Client: What is the target, and where is its site?

Consultant: It is the GpW protein of Desulfoluna spongiiphila, possibly just one domain. The binder, an antibody Fv, is modelled against a helix and the neighbouring strands. All structures and shifts in binding here come from computation, not measurement.

Client: The target sequence is: MAYTQDDLSAVQTAIISLATGKRVVRVMLSSGKTIEYDTAGLKDLKTLRSEIQAELNAAAGKRRFFRTVTSKGL

The starting binder is: VH: EVQLVESGGGLVQPGGSLRLSCEASEITISDNYMNWVRQAPGKGLEWVSIITTRGVTDYADSVKGRFTISRDNSKNTMYLQMNSLRAEDTAVYYCARERGRIGLDFWGQGTLVTVSS VL: QSVLTQPPSVSAAPGQKVTISCSGSSSNVFINGVSWYQQLPGTAPKLLIYDNNKRPSGIPDRFSGSKSGTSATLGITGLQTGDEADYYCGTPDEGSIGEVFGGGTKLTVL

Computed backbone of the complex, before any changes:
């Protein structure tokens, strides 16, 4: 499922809200999916942020093309 | 067609209690984010409370600790238990369905709560 | 909770255009989209615009919405006397469960 920049911003805002005292937050993804998180789920929410960031970087061409490692005939 | 019907409003003295009901048809309460929104006479809309599909609840600061949202899935009905009522709780109370980024797409007609001596 | 600011009233003649603004203070205030509600006298609110600029079925295209940064705008063209109502912006609170409404704008058609 493709993520958007708005999804990243929503997740970042939710992380900040939990860190600043909200008991529960919800993340409303552009896909239509809505997920609730409490403080116990903060690690899962940070994991989601990392997944979204990686996908956005790949879509924007920011991810470096990894060089293929070749054997040199040993 | 989707209908939401509020009931249980009336006149109550300060410090009293009242339970509002919202009965739904054509949608299942437990499959939707359901909200209470109130409107004091001549004033704007004020969000009051939410119950999510997973049963997570939250409240506006002005009612937290006094109001409790709940639902009975066998009756397809949402409730708002209002305790320690104050004059400033006087309002028409609406139930409303929320859909993701669409917002509150179905509203009931409201039920009037008057808190007065 | 976030505060959404609307002008208390606007007016215009039949056939004219009016805009109603809605502003928030946070840079992410509208991250989950803005909605607009019409409340005709003595009735429940009705969803008019969702997700910034989309119309539910049955809403004529003379109602339009836009968002830029922390500001949202409802536009109404071809004003009719039946458009005389209170208009509210609303948005899911950024990063929490709650909802936020603007204070409302009374539209008078003169």
């Amino acid at each position: 499922m493709a993520y958007t920049q708005d999804d990243l911003s929503a997740v970042q805002t939710a992380i900040i809200s939990l860190a600043t005292g909200k008991r529960v937050v919800r993340v409303m993804l552009s896909s239509g999916k809505t997920i609730e998180y409490d403080t116990a789920g903060l690690k899962d929410l940070k994991t989601l942020r990392s997944e979204i960031q990686a996908e956005l970087n790949a879509a924007a061409g920011k991810r470096r093309f990894f060089r293929t490692v070749t054997s040199k005939g040993l | 067609e989707v209908q939401l019907v509020e009931s249980g409003g009336g006149l109550v003295q300060p410090g009293g209690s009242l339970r509002l009901s919202c009965e739904a048809s054509e949608i299942t309460i437990s499959d939707n984010y359901m909200n209470w929104v109130r409107q004091a006479p001549g004033k704007g809309l004020e969000w009051v409370s939410i119950i999510t599909t997973r049963g997570v609840t939250d409240y506006a600061d002005s009612v937290k600790g006094r109001f409790t949202i709940s639902r009975d899935n066998s009756k397809n009905t949402m409730y708002l238990q209002m305790n320690s009522l104050r004059a400033e709780d006087t309002a028409v109370y609406y139930c409303a369905r929320e859909r993701g980024r669409i917002g509150l797409d179905f509203w009931g007609q409201g039920t009037l709560v008057t808190v007065s001596s | 909770q976030s505060v959404l600011t609307q002008p208390p009233s606007v007016s215009a003649a039949p056939g004219q255009k009016v805009t109603i603004s809605c502003s928030g203070s946070s840079s992410n205030v509208f991250i989950n989209g803005v909605s607009w509600y019409q409340q005709l006298p003595g009735t429940a609110p009705k969803l008019l615009i969702y997700d910034n600029n989309k119309r539910p079925s049955g809403i004529p295209d003379r109602f339009s919405g836009s968002k830029s940064g922390t500001s949202a705008t409802l536009g109404i063209t071809g004003l009719q006397t039946g458009d005389e109502a209170d208009y509210y912006c609303g948005t899911p609170d950024e990063g929490s469960i709650g909802e936020v409404f603007g204070g409302g704008t009374k539209l008078t058609v003169l």

Consultant: Numbering runs sequentially along each chain. Binder residues carry HC for heavy chain or LC for light; unlabelled residues are the target's. Each mutant is built on and compared with the best design so far, the baseline.

Client: The first mutant combines HC T52K, HC R54H and LC S96M. HC Thr52 hydrogen-bonds to Glu36, HC Arg54 grazes it, and LC Ser96 skims Lys22 and Val24 through Arg26. Claim: this is a better binder. Agree or disagree?

Consultant: Disagree; it is predicted to bind worse. No reliable pose emerges. Losing the threonine's bond may matter, but the mutations can't be judged separately.

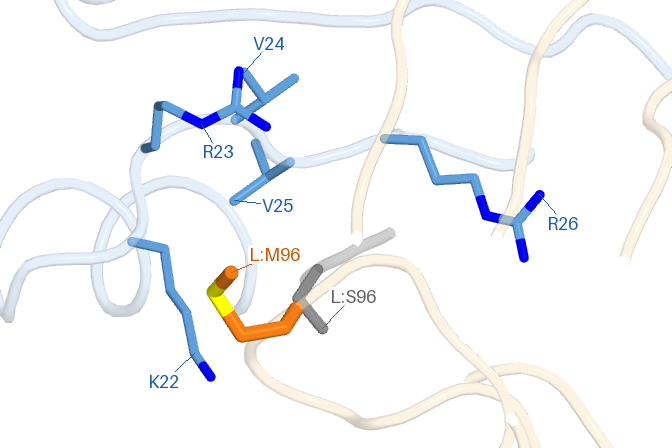
LC S96M is overlaid on the baseline pose near Lys22 through Arg26, with the old side chain gray, the new orange and target residues blue. The close-ups each come from a single predicted structure, whose polar contacts are dashed; the text counts only contacts that most of the models share.

Client: LC Asn28 hydrogen-bonds to Thr13 on the helix. Is binding gained or reduced with LC N28K?

Consultant: Reduced, in the prediction. The binder's placement becomes uncertain, so this baseline may depend on the short amide's bond to the helix.

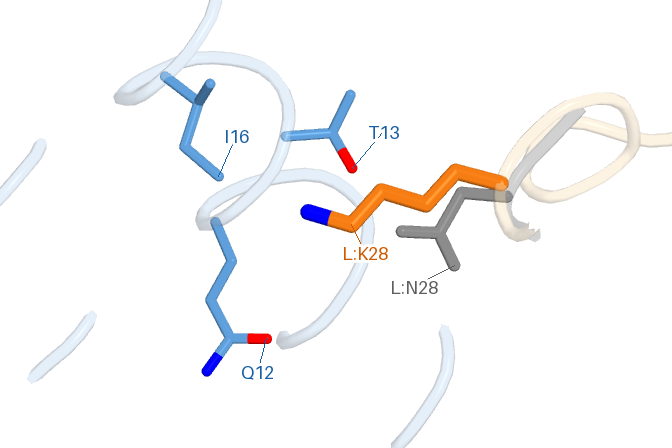
LC N28K is overlaid on the baseline pose beside Gln12, Thr13 and Ile16.

Client: HC Arg54 brushes Glu36, HC Glu98 forms a salt bridge with Arg26, and LC Glu94 rests on Thr13. Weaker or stronger with HC R54V, HC E98P and LC E94D?

Consultant: Weaker, as computed, with no dependable pose. Proline can't pair with arginine and restricts the backbone, a plausible cause, though the other mutations may contribute.

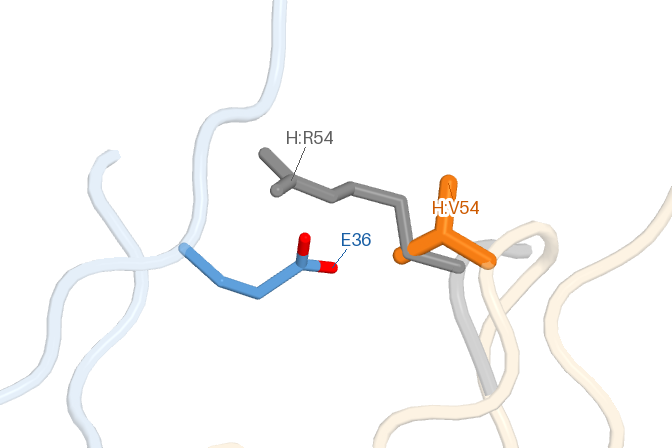
HC R54V is overlaid on the baseline pose near Glu36.

Client: LC Pro92 sits against Met28. Is LC P92A bad news for binding?

Consultant: Yes, the prediction is worse. The new contacts are unclear; perhaps, in these surroundings, the loop needs proline's stiffness.

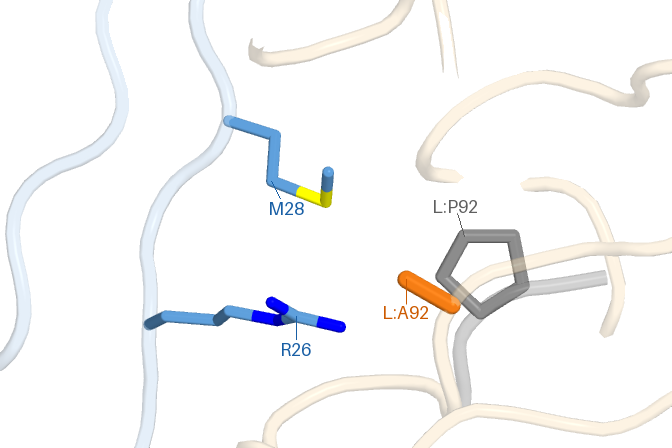
LC P92A appears with Arg26 and Met28.

Client: Can LC E94P, replacing the glutamate that rests on Thr13, be regarded as beneficial?

Consultant: Yes, predicted binding improves, and this becomes the baseline. Proline only grazes Thr13, but LC Ser96 gains a backbone-to-backbone hydrogen bond with Arg26. The ring probably shapes the third LC binding loop to meet the target's strand.

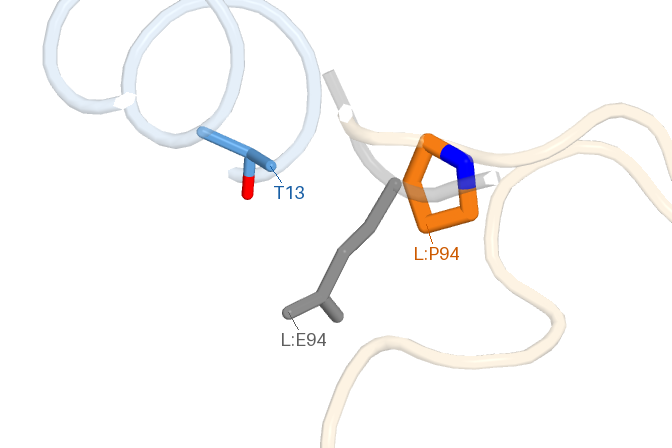
LC E94P is shown beside Thr13.

Client: Suppose LC P94Y, LC S96F and LC G98N are present. LC Pro94 grazes Thr13, LC Ser96 bonds to Arg26's backbone, and LC Gly98 skims that arginine. Would the binder be poorer?

Consultant: Yes, far poorer by prediction, and it can't be placed reliably. Adding two aromatic rings while removing proline and glycine may distort the loop.

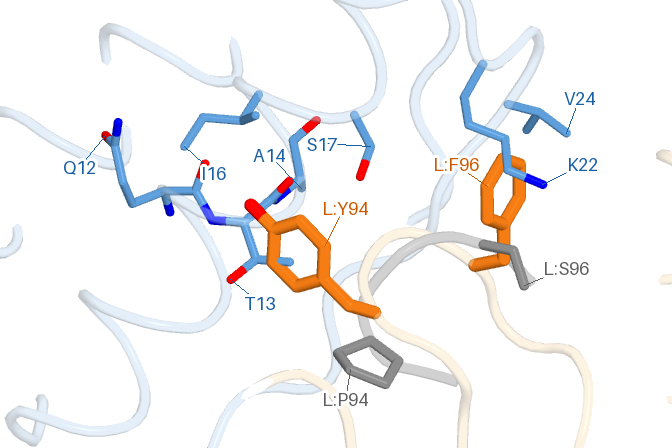
LC S96F and LC P94Y are overlaid on the baseline pose near Thr13, Ser17, Lys22 and Val24.

Client: HC Tyr33 lies against Thr34 and Glu36, hydrogen-bonding to the latter. Claim: HC Y33L beats the baseline. Agree or disagree?

Consultant: Disagree; modelled binding is worse. Leucine scarcely reaches Arg26 and Glu36, suggesting it can't replace the broad ring's packing.

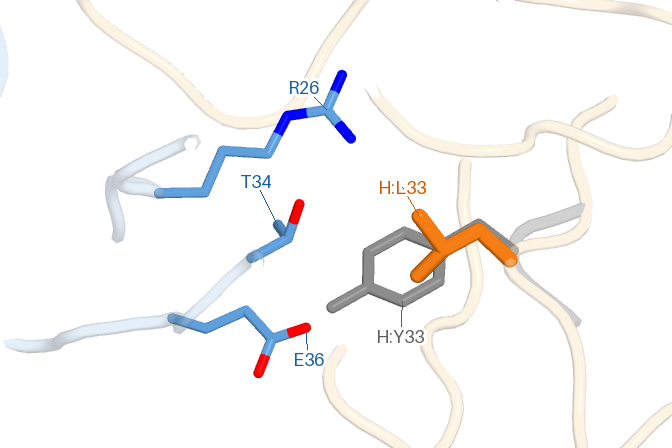
HC Y33L appears with Arg26, Thr34 and Glu36.

Client: HC Ile50 grazes Arg26, LC Pro92 contacts Met28, and LC Gly95 lightly meets Thr13, Ser17, Lys22 and Val25. Is binding gained or reduced with HC I50T, LC P92V and LC G95W?

Consultant: Greatly reduced, the prediction says, leaving no trustworthy pose. Tryptophan may not fit where glycine nestles between helix and strand, though its effect isn't isolated.

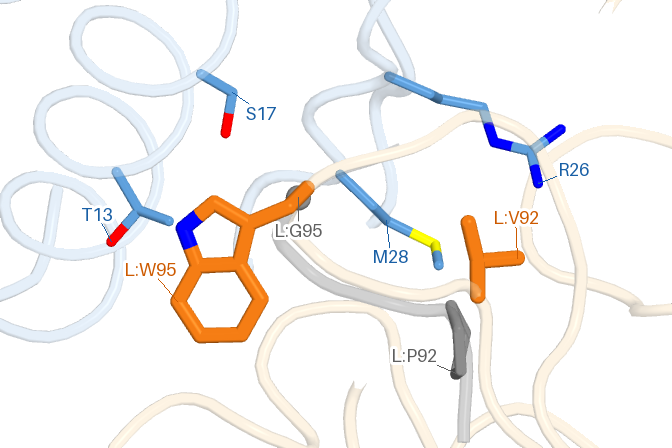
LC G95W and LC P92V are shown with Thr13, Ser17, Arg26 and Met28.

Client: HC Val56 just reaches Val24. Weaker or stronger with HC V56S?

Consultant: Neither; predicted binding is about equal, so the baseline stays. Serine packs against Val24 and hydrogen-bonds to Glu36, and HC Arg54 settles against Glu36 too. However, HC Tyr33 loses its hold on Thr34 and Glu36, so gains and losses seem to cancel.

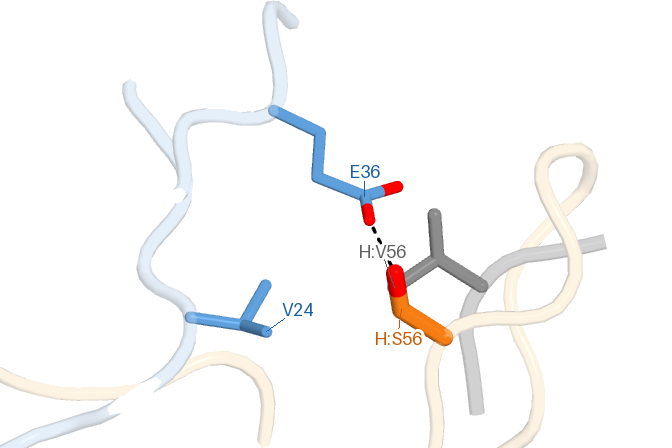
HC V56S appears with Val24 and Glu36.

Client: HC Tyr33 holds Thr34 and Glu36, while LC Asn32 and LC Pro92 touch Met28. Are HC Y33I, LC N32I and LC P92V together bad news?

Consultant: Yes, computed binding is far worse, with the pose unresolved. All three new side chains branch close to the backbone, which may suit these loops poorly, and the tyrosine ring is gone.

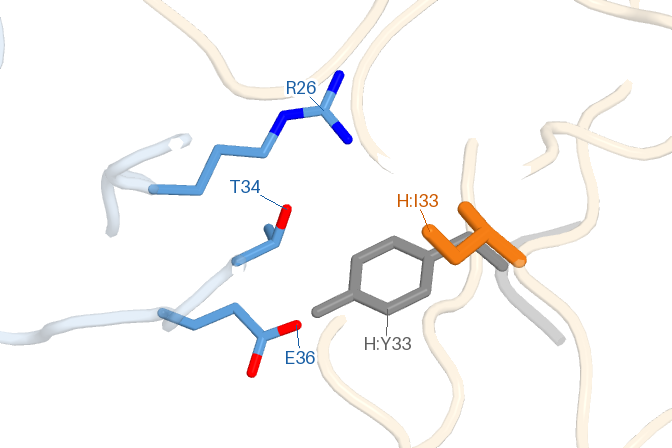
HC Y33I is overlaid on the baseline pose near Arg26, Thr34 and Glu36.

Client: LC Ile31 leans on Ala10. Can LC I31S be considered beneficial?

Consultant: No, it is predicted to be highly detrimental. No convincing pose remains. Small, polar serine probably can't cover the nonpolar patch that alanine offers on the helix.

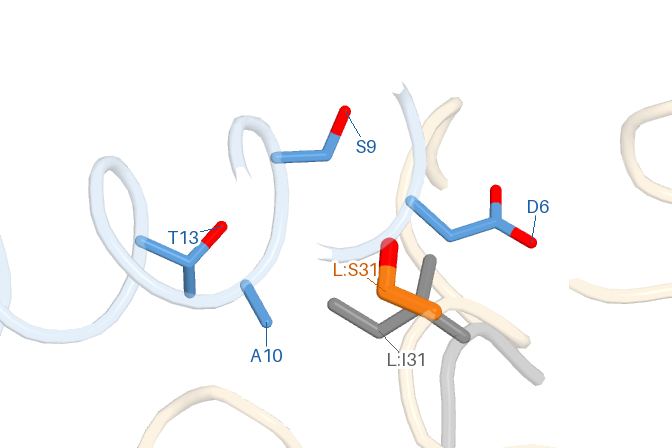
LC I31S is shown with Asp6, Ser9, Ala10 and Thr13.

Client: Suppose the mutant carries LC N32F, LC P56A and LC P92A. LC Asn32 and LC Pro92 meet Met28; LC Pro56 has no lasting target contact. Would it bind more poorly?

Consultant: No, it is expected to bind better, and all three join the baseline. LC Phe32 spans Ala10, Val27 and Met28. LC Ala92 still touches Met28, HC Arg101 now does too, and LC Ala56 makes no steady contact. Phenylalanine plausibly fills a hydrophobic patch between helix and strand. LC P92A alone scores as a loss on the starting design, so here it may be either outweighed or making room for the ring.

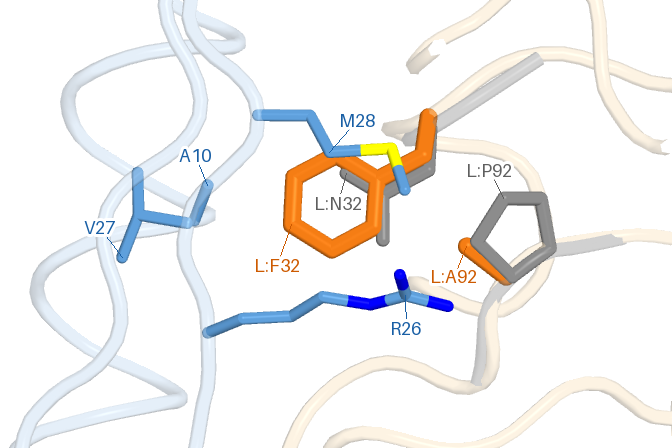
LC N32F and LC P92A appear with Ala10, Arg26, Val27 and Met28.

Client: HC Val56 skims Val24 and Glu36, LC Asn28 bonds to Thr13, and LC Glu99 salt-bridges Arg26. Claim: HC V56S with LC N28K and LC E99N binds better. Agree or disagree?

Consultant: Agree, as modelled, and all three carry forward. HC Ser56 packs against Val24 and hydrogen-bonds to Glu36, LC Lys28 grazes Thr13, and LC Asn99 hydrogen-bonds to Arg26. HC Tyr33 trades Thr34 and Glu36 for Arg26, HC Arg54 rests on Glu36, and HC Asp58 salt-bridges Lys22. On earlier baselines, the serine alone is neutral and the lysine harmful, so the benefit may come from the rearranged network; no single mutation earns the credit.

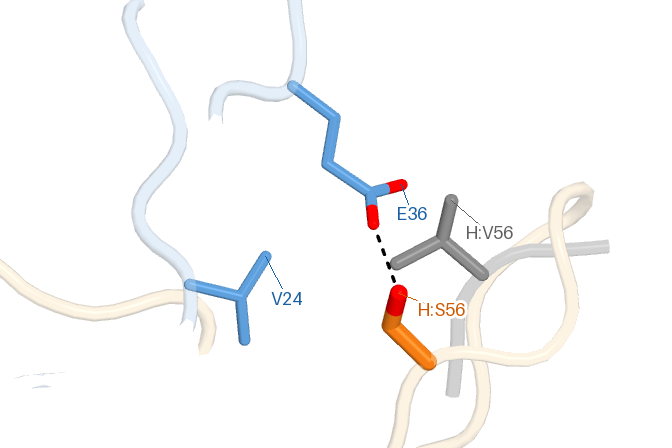
HC V56S is shown beside Val24 and Glu36.

Client: HC Tyr33 now lies against Arg26, and LC Gly95 makes a backbone hydrogen bond to Ser17. LC Ile97 covers Val24 through Arg26, with a backbone bond to that arginine. Is binding gained or reduced with HC Y33K, LC G95W and LC I97F?

Consultant: Sharply reduced, by prediction, without a credible pose. Lysine may repel Arg26, and the aromatic rings may crowd a closely fitted loop.

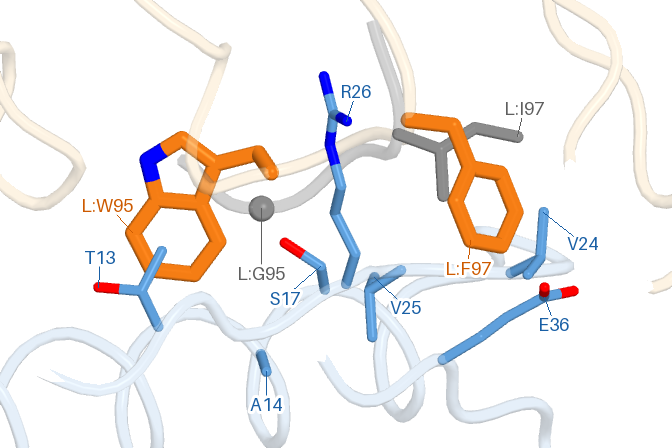
LC I97F and LC G95W are overlaid on the baseline pose near Ser17 and Val24 through Arg26.

Client: Weaker or stronger with HC Y33R, LC G95Y and LC S96L? These replace the tyrosine on Arg26, the glycine bonded to Ser17 and the serine paired with Arg26's backbone.

Consultant: Much weaker, as computed. The contacts can't be established, but charge repulsion and loop crowding are again plausible.

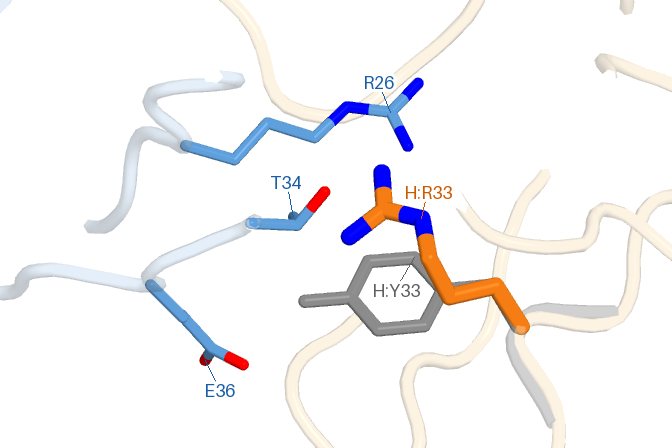
HC Y33R is overlaid on the baseline pose beside Arg26, Thr34 and Glu36.

Client: Is HC Y33R alone, removing the ring from Arg26, bad news?

Consultant: Yes, predicted binding falls steeply. The arginine only brushes Arg26, Thr34 and Glu36. LC Asp93 and LC Ser96 gain backbone hydrogen bonds to Arg26, but LC Asn99 loses its bond there, and HC Arg101 loses one to Leu29's backbone. A positive charge beside Arg26 likely unsettles the network.

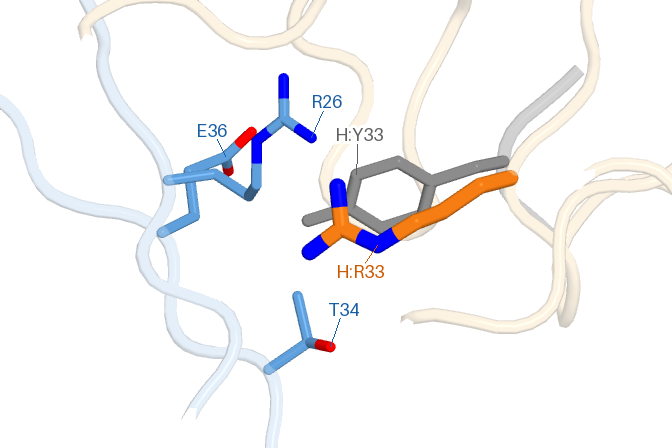
HC Y33R appears with Arg26, Thr34 and Glu36.

Client: Which design is best overall?

Consultant: The one with HC V56S and LC N28K, N32F, P56A, P92A, E94P and E99N. It is predicted to bind far better than the start, with moderate confidence in its interface.

Its sequence is: VH: EVQLVESGGGLVQPGGSLRLSCEASEITISDNYMNWVRQAPGKGLEWVSIITTRGSTDYADSVKGRFTISRDNSKNTMYLQMNSLRAEDTAVYYCARERGRIGLDFWGQGTLVTVSS VL: QSVLTQPPSVSAAPGQKVTISCSGSSSKVFIFGVSWYQQLPGTAPKLLIYDNNKRASGIPDRFSGSKSGTSATLGITGLQTGDEADYYCGTADPGSIGNVFGGGTKLTVL

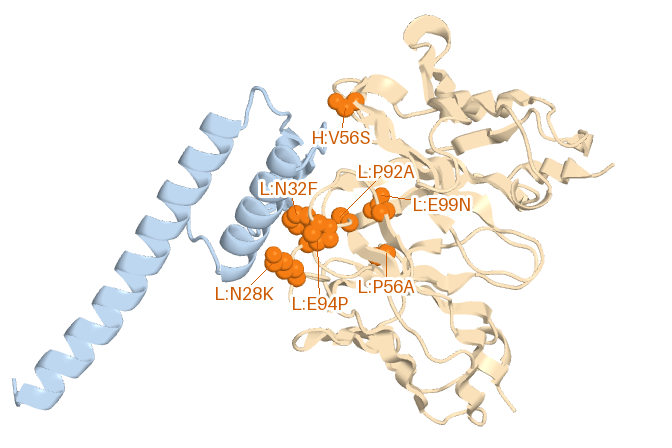
The final complex shows the target in pale blue and the binder in pale orange, with side chains that differ from the start as orange spheres.

Client: What does this target want from a binder?

Consultant: The predictions favor nonpolar cover across helix and strand: LC Ile31 on Ala10, LC Phe32 over Ala10, Val27 and Met28, small LC Ala92 alongside, and LC Ile97 along Val24 through Arg26.

They favor surrounding Arg26 with aromatic HC Tyr33, acidic HC Glu98, polar LC Asn99 and backbone bonds from the third LC loop, probably steadied by LC Pro94. Glu36 suits the small hydroxyl side chains of HC Thr52 and HC Ser56, while HC Asp58 and LC Lys67 offer opposite charges to Lys22 and Asp6.

They disfavor serine in place of LC Ile31 and replacing HC Tyr33, especially with a positive charge. Bulk at LC Gly95 or LC Ser96 also looks unfavorable, although that evidence comes only from combined mutations.